Scientist: The starting design is a 71-residue minibinder against a metal-binding protein from Bacillota, possibly just one domain of it.

Target: MNYNDKLSKIKGFIYSKGVHLVKDIYPTEIIIDEKVRKYCKQNKCGEYGNNFMCPPFVGSIEDFREELKKYKHGLIVMIKDRIVNGNDENRYYNSAKKLHNILLEVENECKKNYFNNVKVLIGGNCRICNPCVAALGEEKCKYPKKARPSLEAMGIDVVNTCKQIGIVVEFKTDEVMWIGLVLL

Starting design: MKVNTLEQAEAAIERLFELDAYYEEHGELTEEQIDEAYDLFLQLLDKFDDNDEAMEKIQQVISVMKVVYNR

Computed backbone of the complex, before any changes:
Amino acid sequence: MNYNDKLSKIKGFIYSKGVHLVKDIYPTEIIIDEKVRKYCKQNKCGEYGNNFMCPPFVGSIEDFREELKKYKHGLIVMIKDRIVNGNDENRYYNSAKKLHNILLEVENECKKNYFNNVKVLIGGNCRICNPCVAALGEEKCKYPKKARPSLEAMGIDVVNTCKQIGIVVEFKTDEVMWIGLVLL
Amino acid sequence: MKVNTLEQAEAAIERLFELDAYYEEHGELTEEQIDEAYDLFLQLLDKFDDNDEAMEKIQQVISVMKVVYNR
């Protein structure tokens, strides 16, 4: 099976999970910017130093830039959900959790299809534990097999990266959008 | 079936709806039906993934898609 046939199978598998968009991206089109890490350090979301999948626990952006050289291809994976009740915080994060689980399934499926290297990044912070046990002072993640960093945690400028490939990231009051990344 | 034109894409989608109806009635697809559906999805996703109407219709047969990609 050639490389394009493997990609087509993986795209079909992702769509079969109810994902709204799968778009090709070359690793060189991924925009990594120190300003994203500087924003994370301001800790406006509360997760800096309080989530094992967020800075400072994740590696440097320089290490991630070097790691990106291992991958030949990427897939932007987008899920949308409508927010029927604007005050329903659980509804807002349910689709992020759904995308996280889909990306774990995609990671496993890619491994079955003999991709040499596979890495997935989630949309939004890791929410397997809410709050993360890092915030409770524990030394290790409770779910190391399932926890994944977000695109932003790794220093990716999500808005400009998506714009690079023709995806407009909009912040609407009646809709939530989560962006994941599969590196192959 | 070849899926190169919009008319052919519409025919492929119609066939997938027929397979969805079969699946709904029988609770399964035959191996030949799975192979057929896989070929149609492969071509549609390859050539028509930027067509919003086609992609919306493909989501309407997601049960068939699950059978094909999770066997």
């Amino acid at each position: 099976m050639n490389y394009n046939d493997k990609l087509s199978k993986i795209k079909g598998f992702i769509y079969s999970k109810g994902v709204h968009l799968v778009k090709d991206i070359y690793p060189t089109e991924i925009i990594i910017d120190e300003k994203v890490r500087k924003y994370c350090k301001q800790n406006k979301c509360g997760e800096y130093g309080n989530n094992f999948m967020c800075p400072p626990f994740v590696g440097s952006i320089e290490d991630f830039r070097e790691e990106l050289k291992k991958y030949k291809h990427g897939l932007i994976v987008m899920i949308k959900d409508r927010i029927v009740n604007g005050n329903d915080e659980n509804r807002y994060y349910n689709s992020a959790k759904k995308l996280h689980n889909i990306l774990l399934e995609v990671e496993n499926e890619c491994k079955k299809n003999y991709f040499n290297n596979v890495k997935v990044l989630i949309g939004g912070n890791c929410r397997i534990c809410n709050p993360c046990v890092a915030a409770l002072g524990e030394e290790k993640c409770k779910y190391p097999k399932k926890a994944r960093p977000s695109l932003e945690a790794m220093g990716i400028d999500v808005v400009n990266t998506c714009k690079q490939i023709g995806i407009v990231v909009e912040f609407k009051t009646d809709e939530v959008m989560w962006i994941g990344l599969v590196l192959l | 079936m070849k899926v190169n034109t919009l008319e052919q894409a519409e025919a492929a989608i119609e066939r997938l709806f027929e397979l969805d109806a079969y699946y709904e009635e029988h609770g399964e697809l035959t191996e030949e039906q799975i192979d057929e559906a896989y070929d149609l999805f492969l071509q549609l996703l390859d050539k028509f993934d930027d067509n919003d109407e086609a992609m919306e219709k493909i989501q309407q047969v997601i049960s068939v898609m699950k059978v094909v990609y999770n066997r």

How does it sit?

Colleague: Mostly against a target helix. In the binder's second helix, Y38 rests on target K9 and L45 on target Y15, which M55 also reaches from the third. In the fourth, I62 meets target S16, M65 covers target Y15 and S16, and Y69 lies over target G12 and F13. Loop residue N70 touches target F13 and hydrogen-bonds to target K17. All structures and binding changes here are computed, and none is confirmed by measurement.

Scientist: Binder Y38 rests on target K9, while L42 and K66 graze target S8 and S16, respectively. My budget only covers mutants that improve binding. Does Y38F+L42I+K66V qualify?

Colleague: It doesn't; predicted binding goes down, so the starting design stays. The mutant has no reliable placement, and I can't single out one swap.

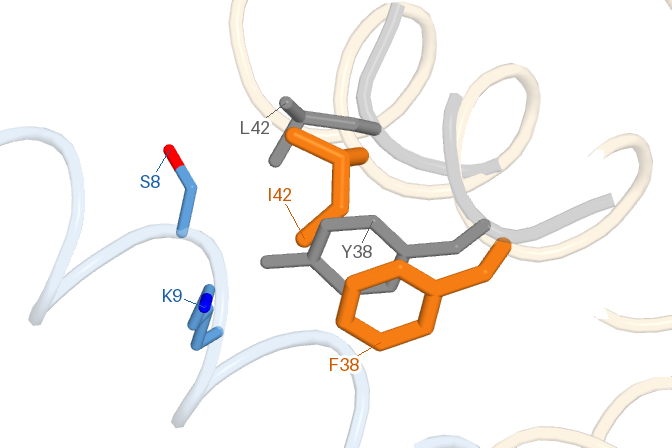
Binder swaps L42I and Y38F beside target S8 and K9, with old side chains gray, new ones orange and target residues blue. Only one of the repeated predictions is pictured each time, with dashes for its possible hydrogen bonds; some don't hold up in repeat predictions, and the text doesn't count them.

Scientist: Loop residue D49 has no lasting contact with the target. What happens to binding in the D49T mutant?

Colleague: It likely goes up a lot, making this the best design so far. T49 settles against target Y15. A neutral side chain with a methyl group plausibly suits that aromatic neighborhood better than a carboxylate, which is costly to remove from water.

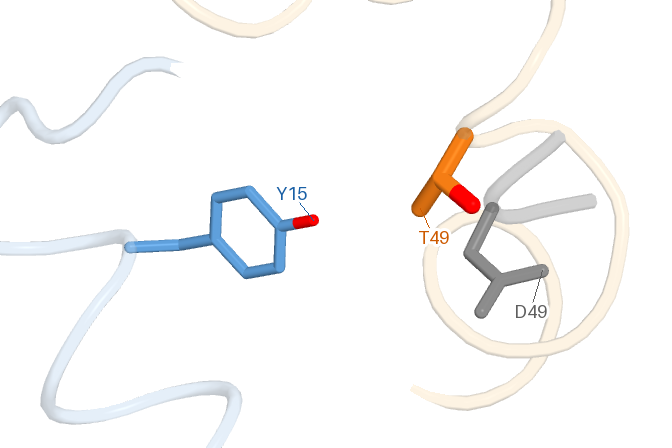
Binder swap D49T beside target Y15.

Scientist: Q59, in the third helix, brushes target Y15, G18 and V19. Briefly: adding Q59T, and binding?

Colleague: Impairs it, by prediction, so we keep D49T alone. T59 meets target Y15, and L42 and L45 gain contacts around target S8, but T49 loses target Y15 and N70 loses target F13. Those losses may outweigh the gains.

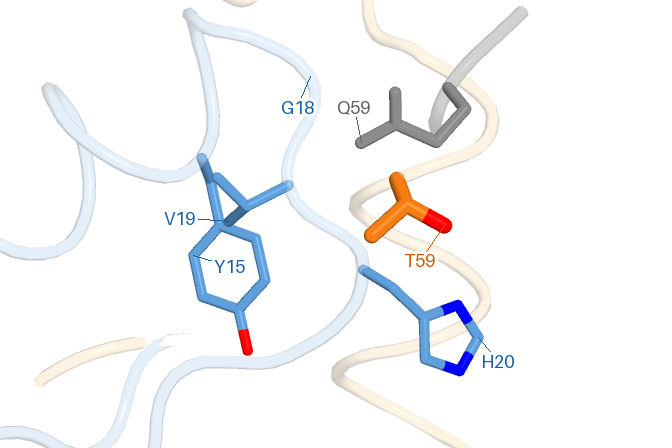
Binder swap Q59T with target Y15, G18, V19 and H20.

Scientist: Its neighbor I58 makes no consistent target contact. Does I58M qualify for my budget?

Colleague: It doesn't; predicted binding falls, and the best design so far stands. M58 reaches target Y15, and L42 and L45 again gain contacts around target S8. However, T49 and M55 lose target Y15, and I62 loses target S16. In this setting, methionine seems to fit at its neighbors' expense.

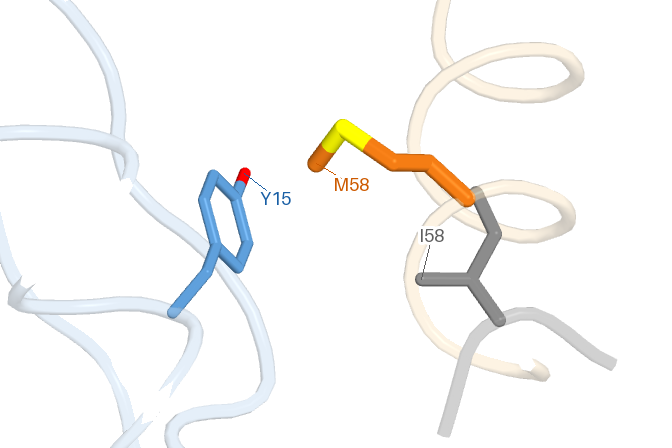
Binder swap I58M beside target Y15.

Scientist: In the fourth helix, K66 grazes target S16 and Y69 covers target G12 and F13. What happens with K66N+Y69R?

Colleague: Binding likely drops sharply, so both swaps are discarded. The binder sits differently: N66 meets target D81, while R69 lies against target G18, I79, K98 and I102, with hydrogen bonds to target G18, K80 and K98. Glycine leaves room for a flat ring against a helix, so losing tyrosine could undo the original fit, though neither swap is isolated.

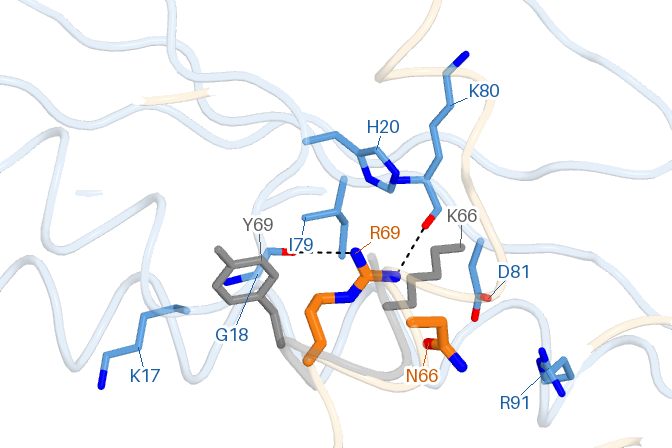
Binder swaps Y69R and K66N, with the old binder overlaid on the new pose, near target K17, G18, H20, I79, K80, D81 and R91.

Scientist: Back to Q59, at the edge of target Y15, G18 and V19. Briefly: Q59E and binding?

Colleague: Impairs it severely in the prediction, so glutamine stays. No dependable pose emerges. Glutamate is about the same size, which suggests that negative charge is unwelcome beside the target's ring and backbone carbonyls.

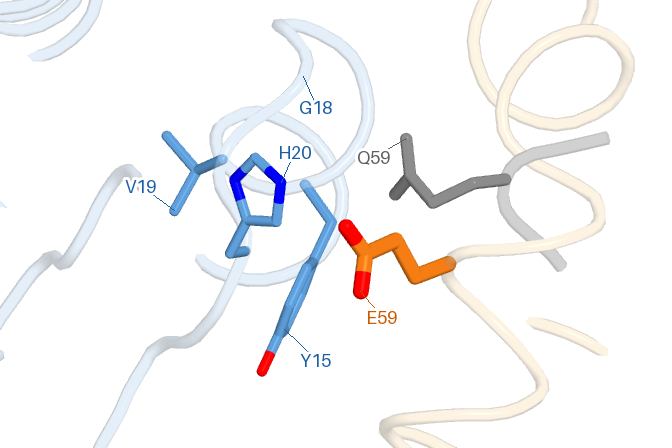
Binder swap Q59E with target Y15, G18, V19 and H20.

Scientist: L42 skims target S8, and I58 still has no regular partner. Does L42T+I58M earn a place in the budget?

Colleague: It does; predicted binding rises, and both join D49T. T42 still only skims target S8, M58 holds no contact, and T49 loses its packing against target Y15, so the contacts don't explain the gain. Since I58M alone ranks worse, the smaller, more polar T42 appears to help, at least alongside methionine.

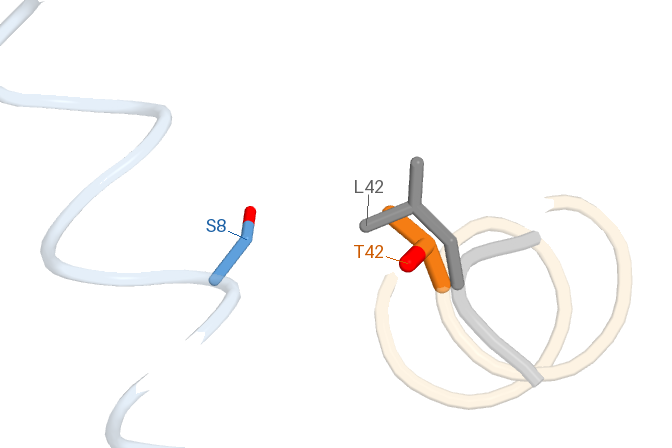
Binder swap L42T beside target S8.

Scientist: Binder A11, in the first helix, doesn't engage the target. What happens to binding with A11K?

Colleague: It likely stays put. The lysine finds no stable partner either, which may be why, and it isn't kept.

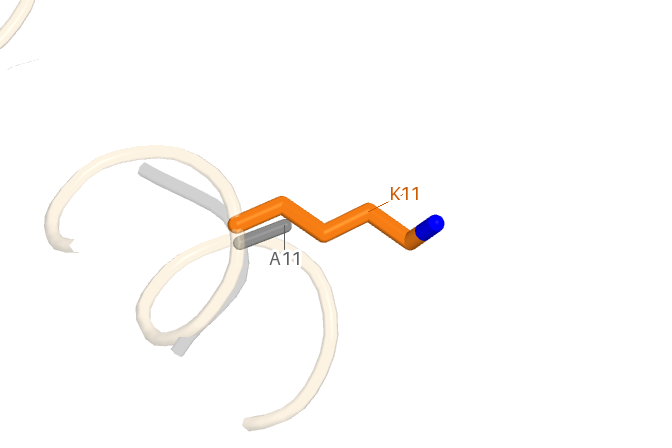
Binder swap A11K, with no target residue near enough to draw.

Scientist: Binder D20, also in the first helix, lacks a steady contact. M65 covers target Y15 and S16, and K66 grazes target S16. Briefly: D20Q+M65L+K66Y and binding?

Colleague: Improves it, as modelled, and all three carry forward. Q20 remains unengaged, L65 keeps methionine's contacts, and Y66 brushes target S16 and K17. Elsewhere, L45 gains target K11, M58 reaches target Y15, and D52 forms a salt bridge with target K23. The binder may be seated more snugly, but the credit belongs to the set.

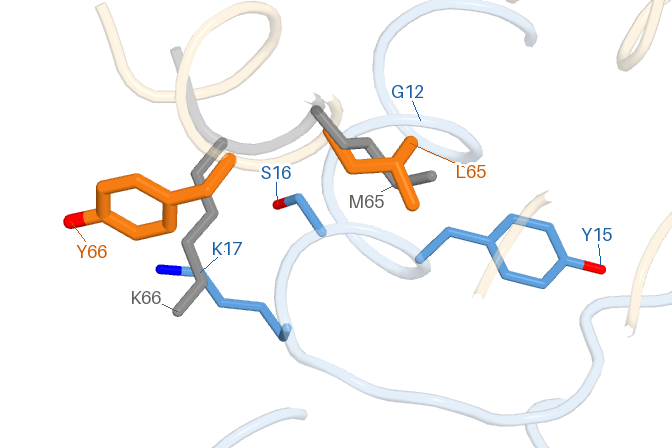
Binder swaps M65L and K66Y with target G12, Y15, S16 and K17.

Scientist: Now T49 lightly touches target K11, V22, K23 and D24, and M58 leans on target Y15. Is T49S+M58L worth my budget?

Colleague: No; predicted binding falls steeply, so neither is kept. S49 only grazes target L21, and L58 loses target Y15. Q59 gains a hydrogen bond to the backbone of target V19, but the salt bridge goes, as do contacts from L45 to target K11 and Y69 to target K9. Threonine's methyl, methionine's reach, or both may support the seating.

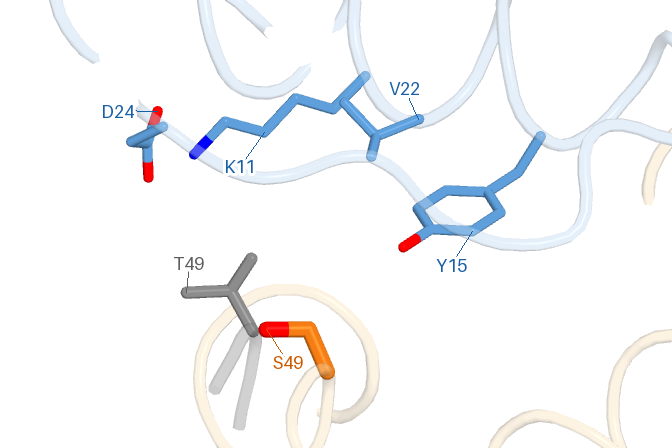
Binder swap T49S with target K11, Y15, V22 and D24.

Scientist: L65 lies on target Y15 and S16, with Y66 brushing target S16 and K17. What happens with L65N+Y66Q?

Colleague: Binding likely goes far down, and we drop the pair. The mutant can't be placed with confidence. Two polar amides probably make poor substitutes for the nonpolar surface covering this part of the target helix.

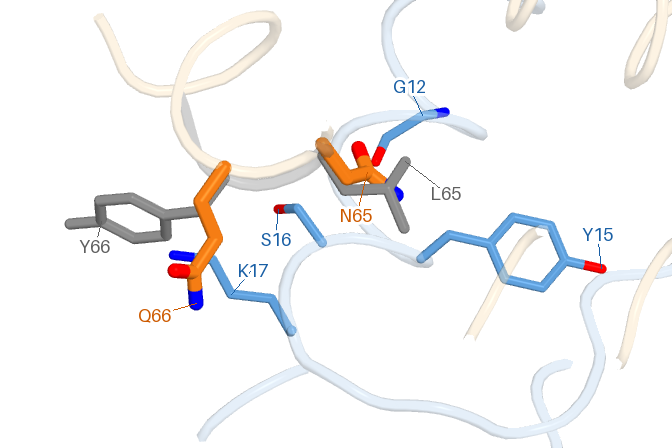
Binder swaps L65N and Y66Q with target G12, Y15, S16 and K17.

Scientist: Take L65 by itself, on target Y15 and S16. Briefly: L65A and binding?

Colleague: Impairs it greatly, by prediction, so leucine stays. Alanine still touches both residues, F41 and the M58 backbone gain contacts with target Y15, and Q59 bonds to target V19. Yet M55 loses target Y15, L45 loses target K11, and the salt bridge breaks. I infer that nonpolar bulk here, from leucine or methionine, helps position the wider interface.

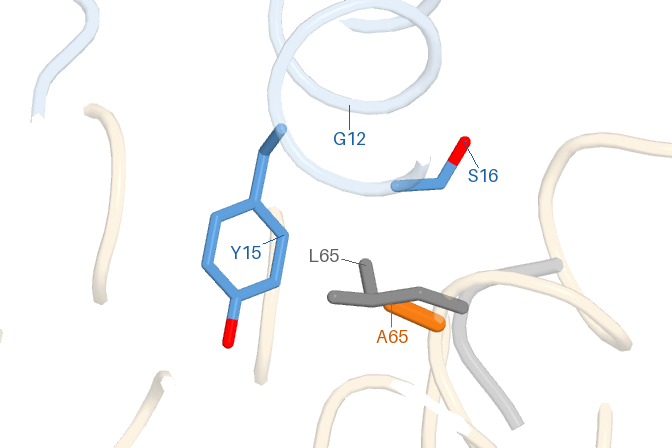
Binder swap L65A with target G12, Y15 and S16.

Scientist: In the third helix, E56 has no persistent contact, and Q59 now rests on target Y15. Does E56D+Q59V qualify for funding?

Colleague: It doesn't; predicted binding is flat, and neither carries forward. D56 stays unengaged and V59 keeps target Y15, while M55 loses it. Valine seems an adequate neighbor for the ring in this combination.

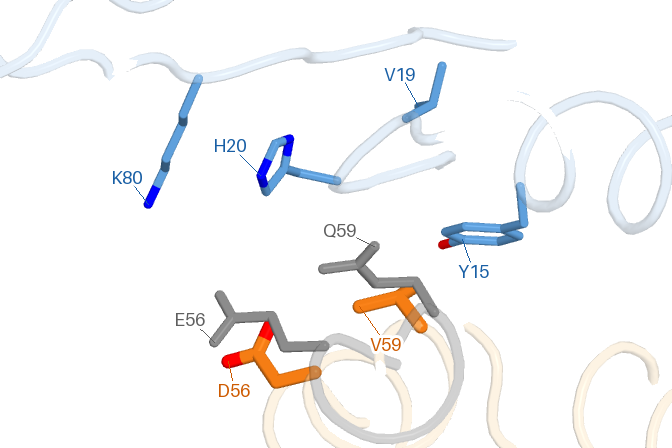
Binder swaps Q59V and E56D with target Y15, V19, H20 and K80.

Scientist: I62 sits against target S16. What happens to binding in the I62K mutant?

Colleague: It likely holds level, so isoleucine remains. K62 makes no lasting contact, T49 gains a hydrogen bond to target K11, and Y69 trades target K9 for target S16. Either those shifts compensate or the isoleucine contact contributes little.

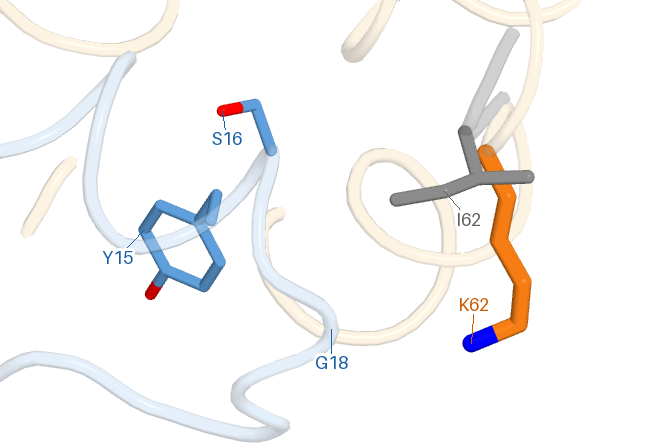
Binder swap I62K with target Y15, S16 and G18.

Scientist: D46, in the second helix, has no settled target partner. Briefly: D46T and binding?

Colleague: Improves it in the prediction, giving a new best design so far. T46 just grazes target S8, T49 hydrogen-bonds to target K11, and Y69 loses target K9. Those last two changes also accompany I62K without a benefit, so removing a carboxylate at the interface rim may matter more.

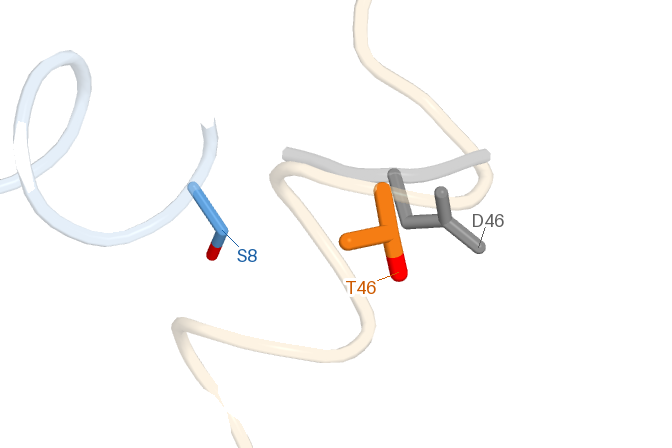
Binder swap D46T beside target S8.

Scientist: L45 nestles against target K11 and Y15, while loop residue D50 sits near the similarly charged target D24. Does L45D+D50E make the budget?

Colleague: It doesn't; predicted binding plunges, with no trustworthy pose, and both are dropped. D45 would put charge into a nonpolar contact, and E50 retains the potential repulsion. I suspect the former, but the pair doesn't separate them.

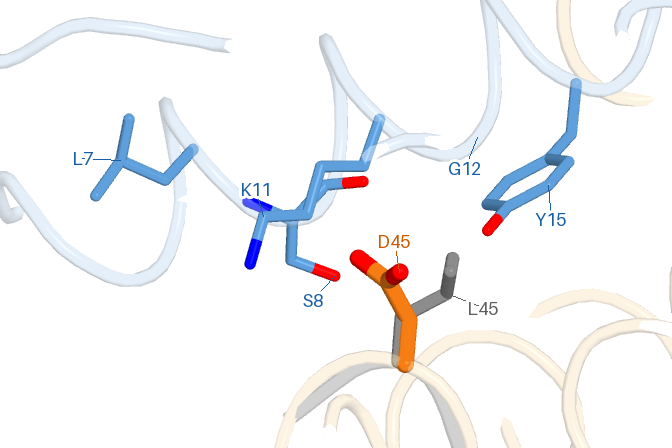
Binder swap L45D, overlaid on the earlier design's pose, with target L7, S8, K11, G12 and Y15.

Scientist: Y38 rests on target K9, E56 now brushes target H20, and Y66 grazes target S16. What happens with Y38G+E56A+Y66N?

Colleague: Binding likely goes down, so none is kept. G38 and A56 hold no contacts, while N66 still grazes target S16. Glycine removes a ring and tends to destabilize helices, which could contribute, though the other swaps may too.

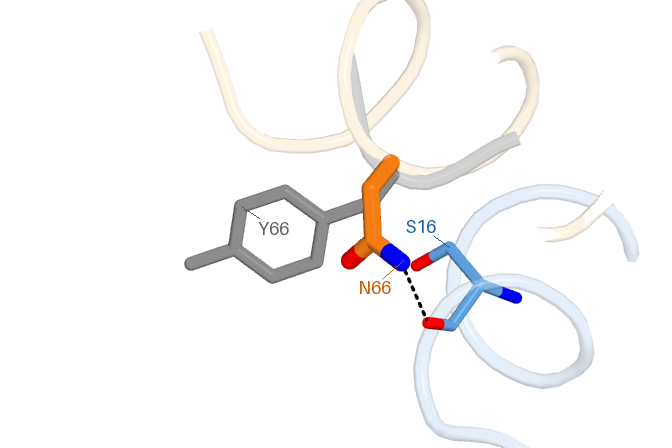
Binder swap Y66N beside target S16.

Scientist: I62 still meets target S16. Briefly: I62H and binding?

Colleague: No appreciable effect is predicted, and the swap isn't adopted. Histidine loses the contact, as lysine does, suggesting that it carries little weight.

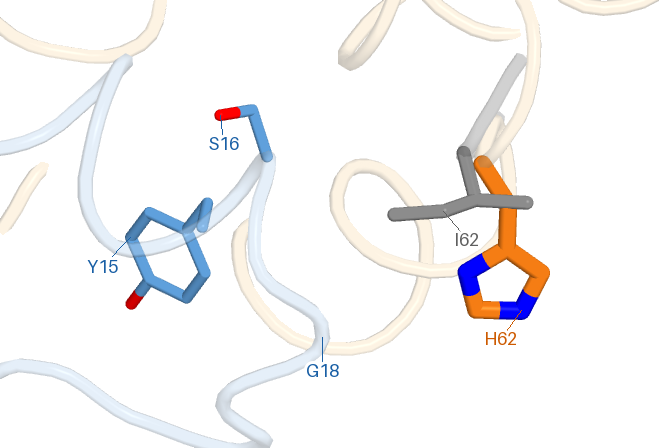
Binder swap I62H with target Y15, S16 and G18.

Scientist: Which design comes out best overall?

Colleague: The one carrying D20Q+L42T+D46T+D49T+I58M+M65L+K66Y. Its predicted binding is far better than the starting design's, and its interface is confidently modelled.

Final design: MKVNTLEQAEAAIERLFELQAYYEEHGELTEEQIDEAYDLFTQLLTKFTDNDEAMEKMQQVISVLYVVYNR

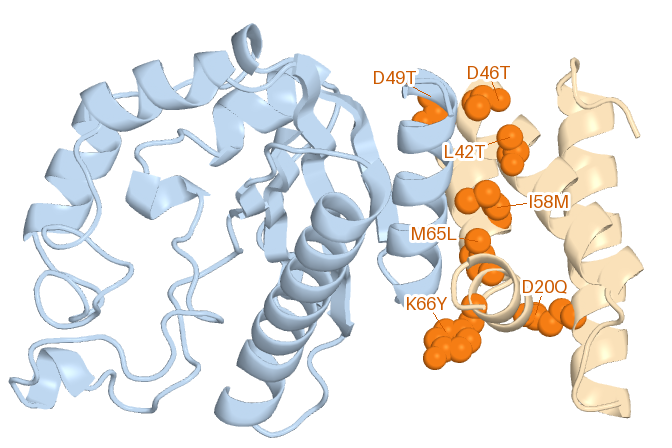
The final complex, with the target pale blue, the binder pale orange and side chains that differ from the start as orange spheres.

Scientist: So what does this target want from a binder?

Colleague: The predictions favor an uncharged, largely nonpolar cradle around target Y15, formed by binder L45, M55, M58, Q59 and L65. The case for bulk is clearest at 65, while methionine at 58 depends on its setting. Around that core, they favor keeping Y38 on target K9 and Y69 over target G12 and F13, with threonine replacing aspartate at 46 and 49. Polar links complete the rim: T49 to target K11, D52 to target K23, and N70 to target S16 and K17. Binder position 62 tolerates lysine or histidine.

The swaps to avoid, by prediction, are alanine at 65 and glutamate or, less severely, threonine at 59. Combined swaps also argue, less directly, against charge at 45 or 69, asparagine at 65, glycine at 38, and shortening 49 and 58 together.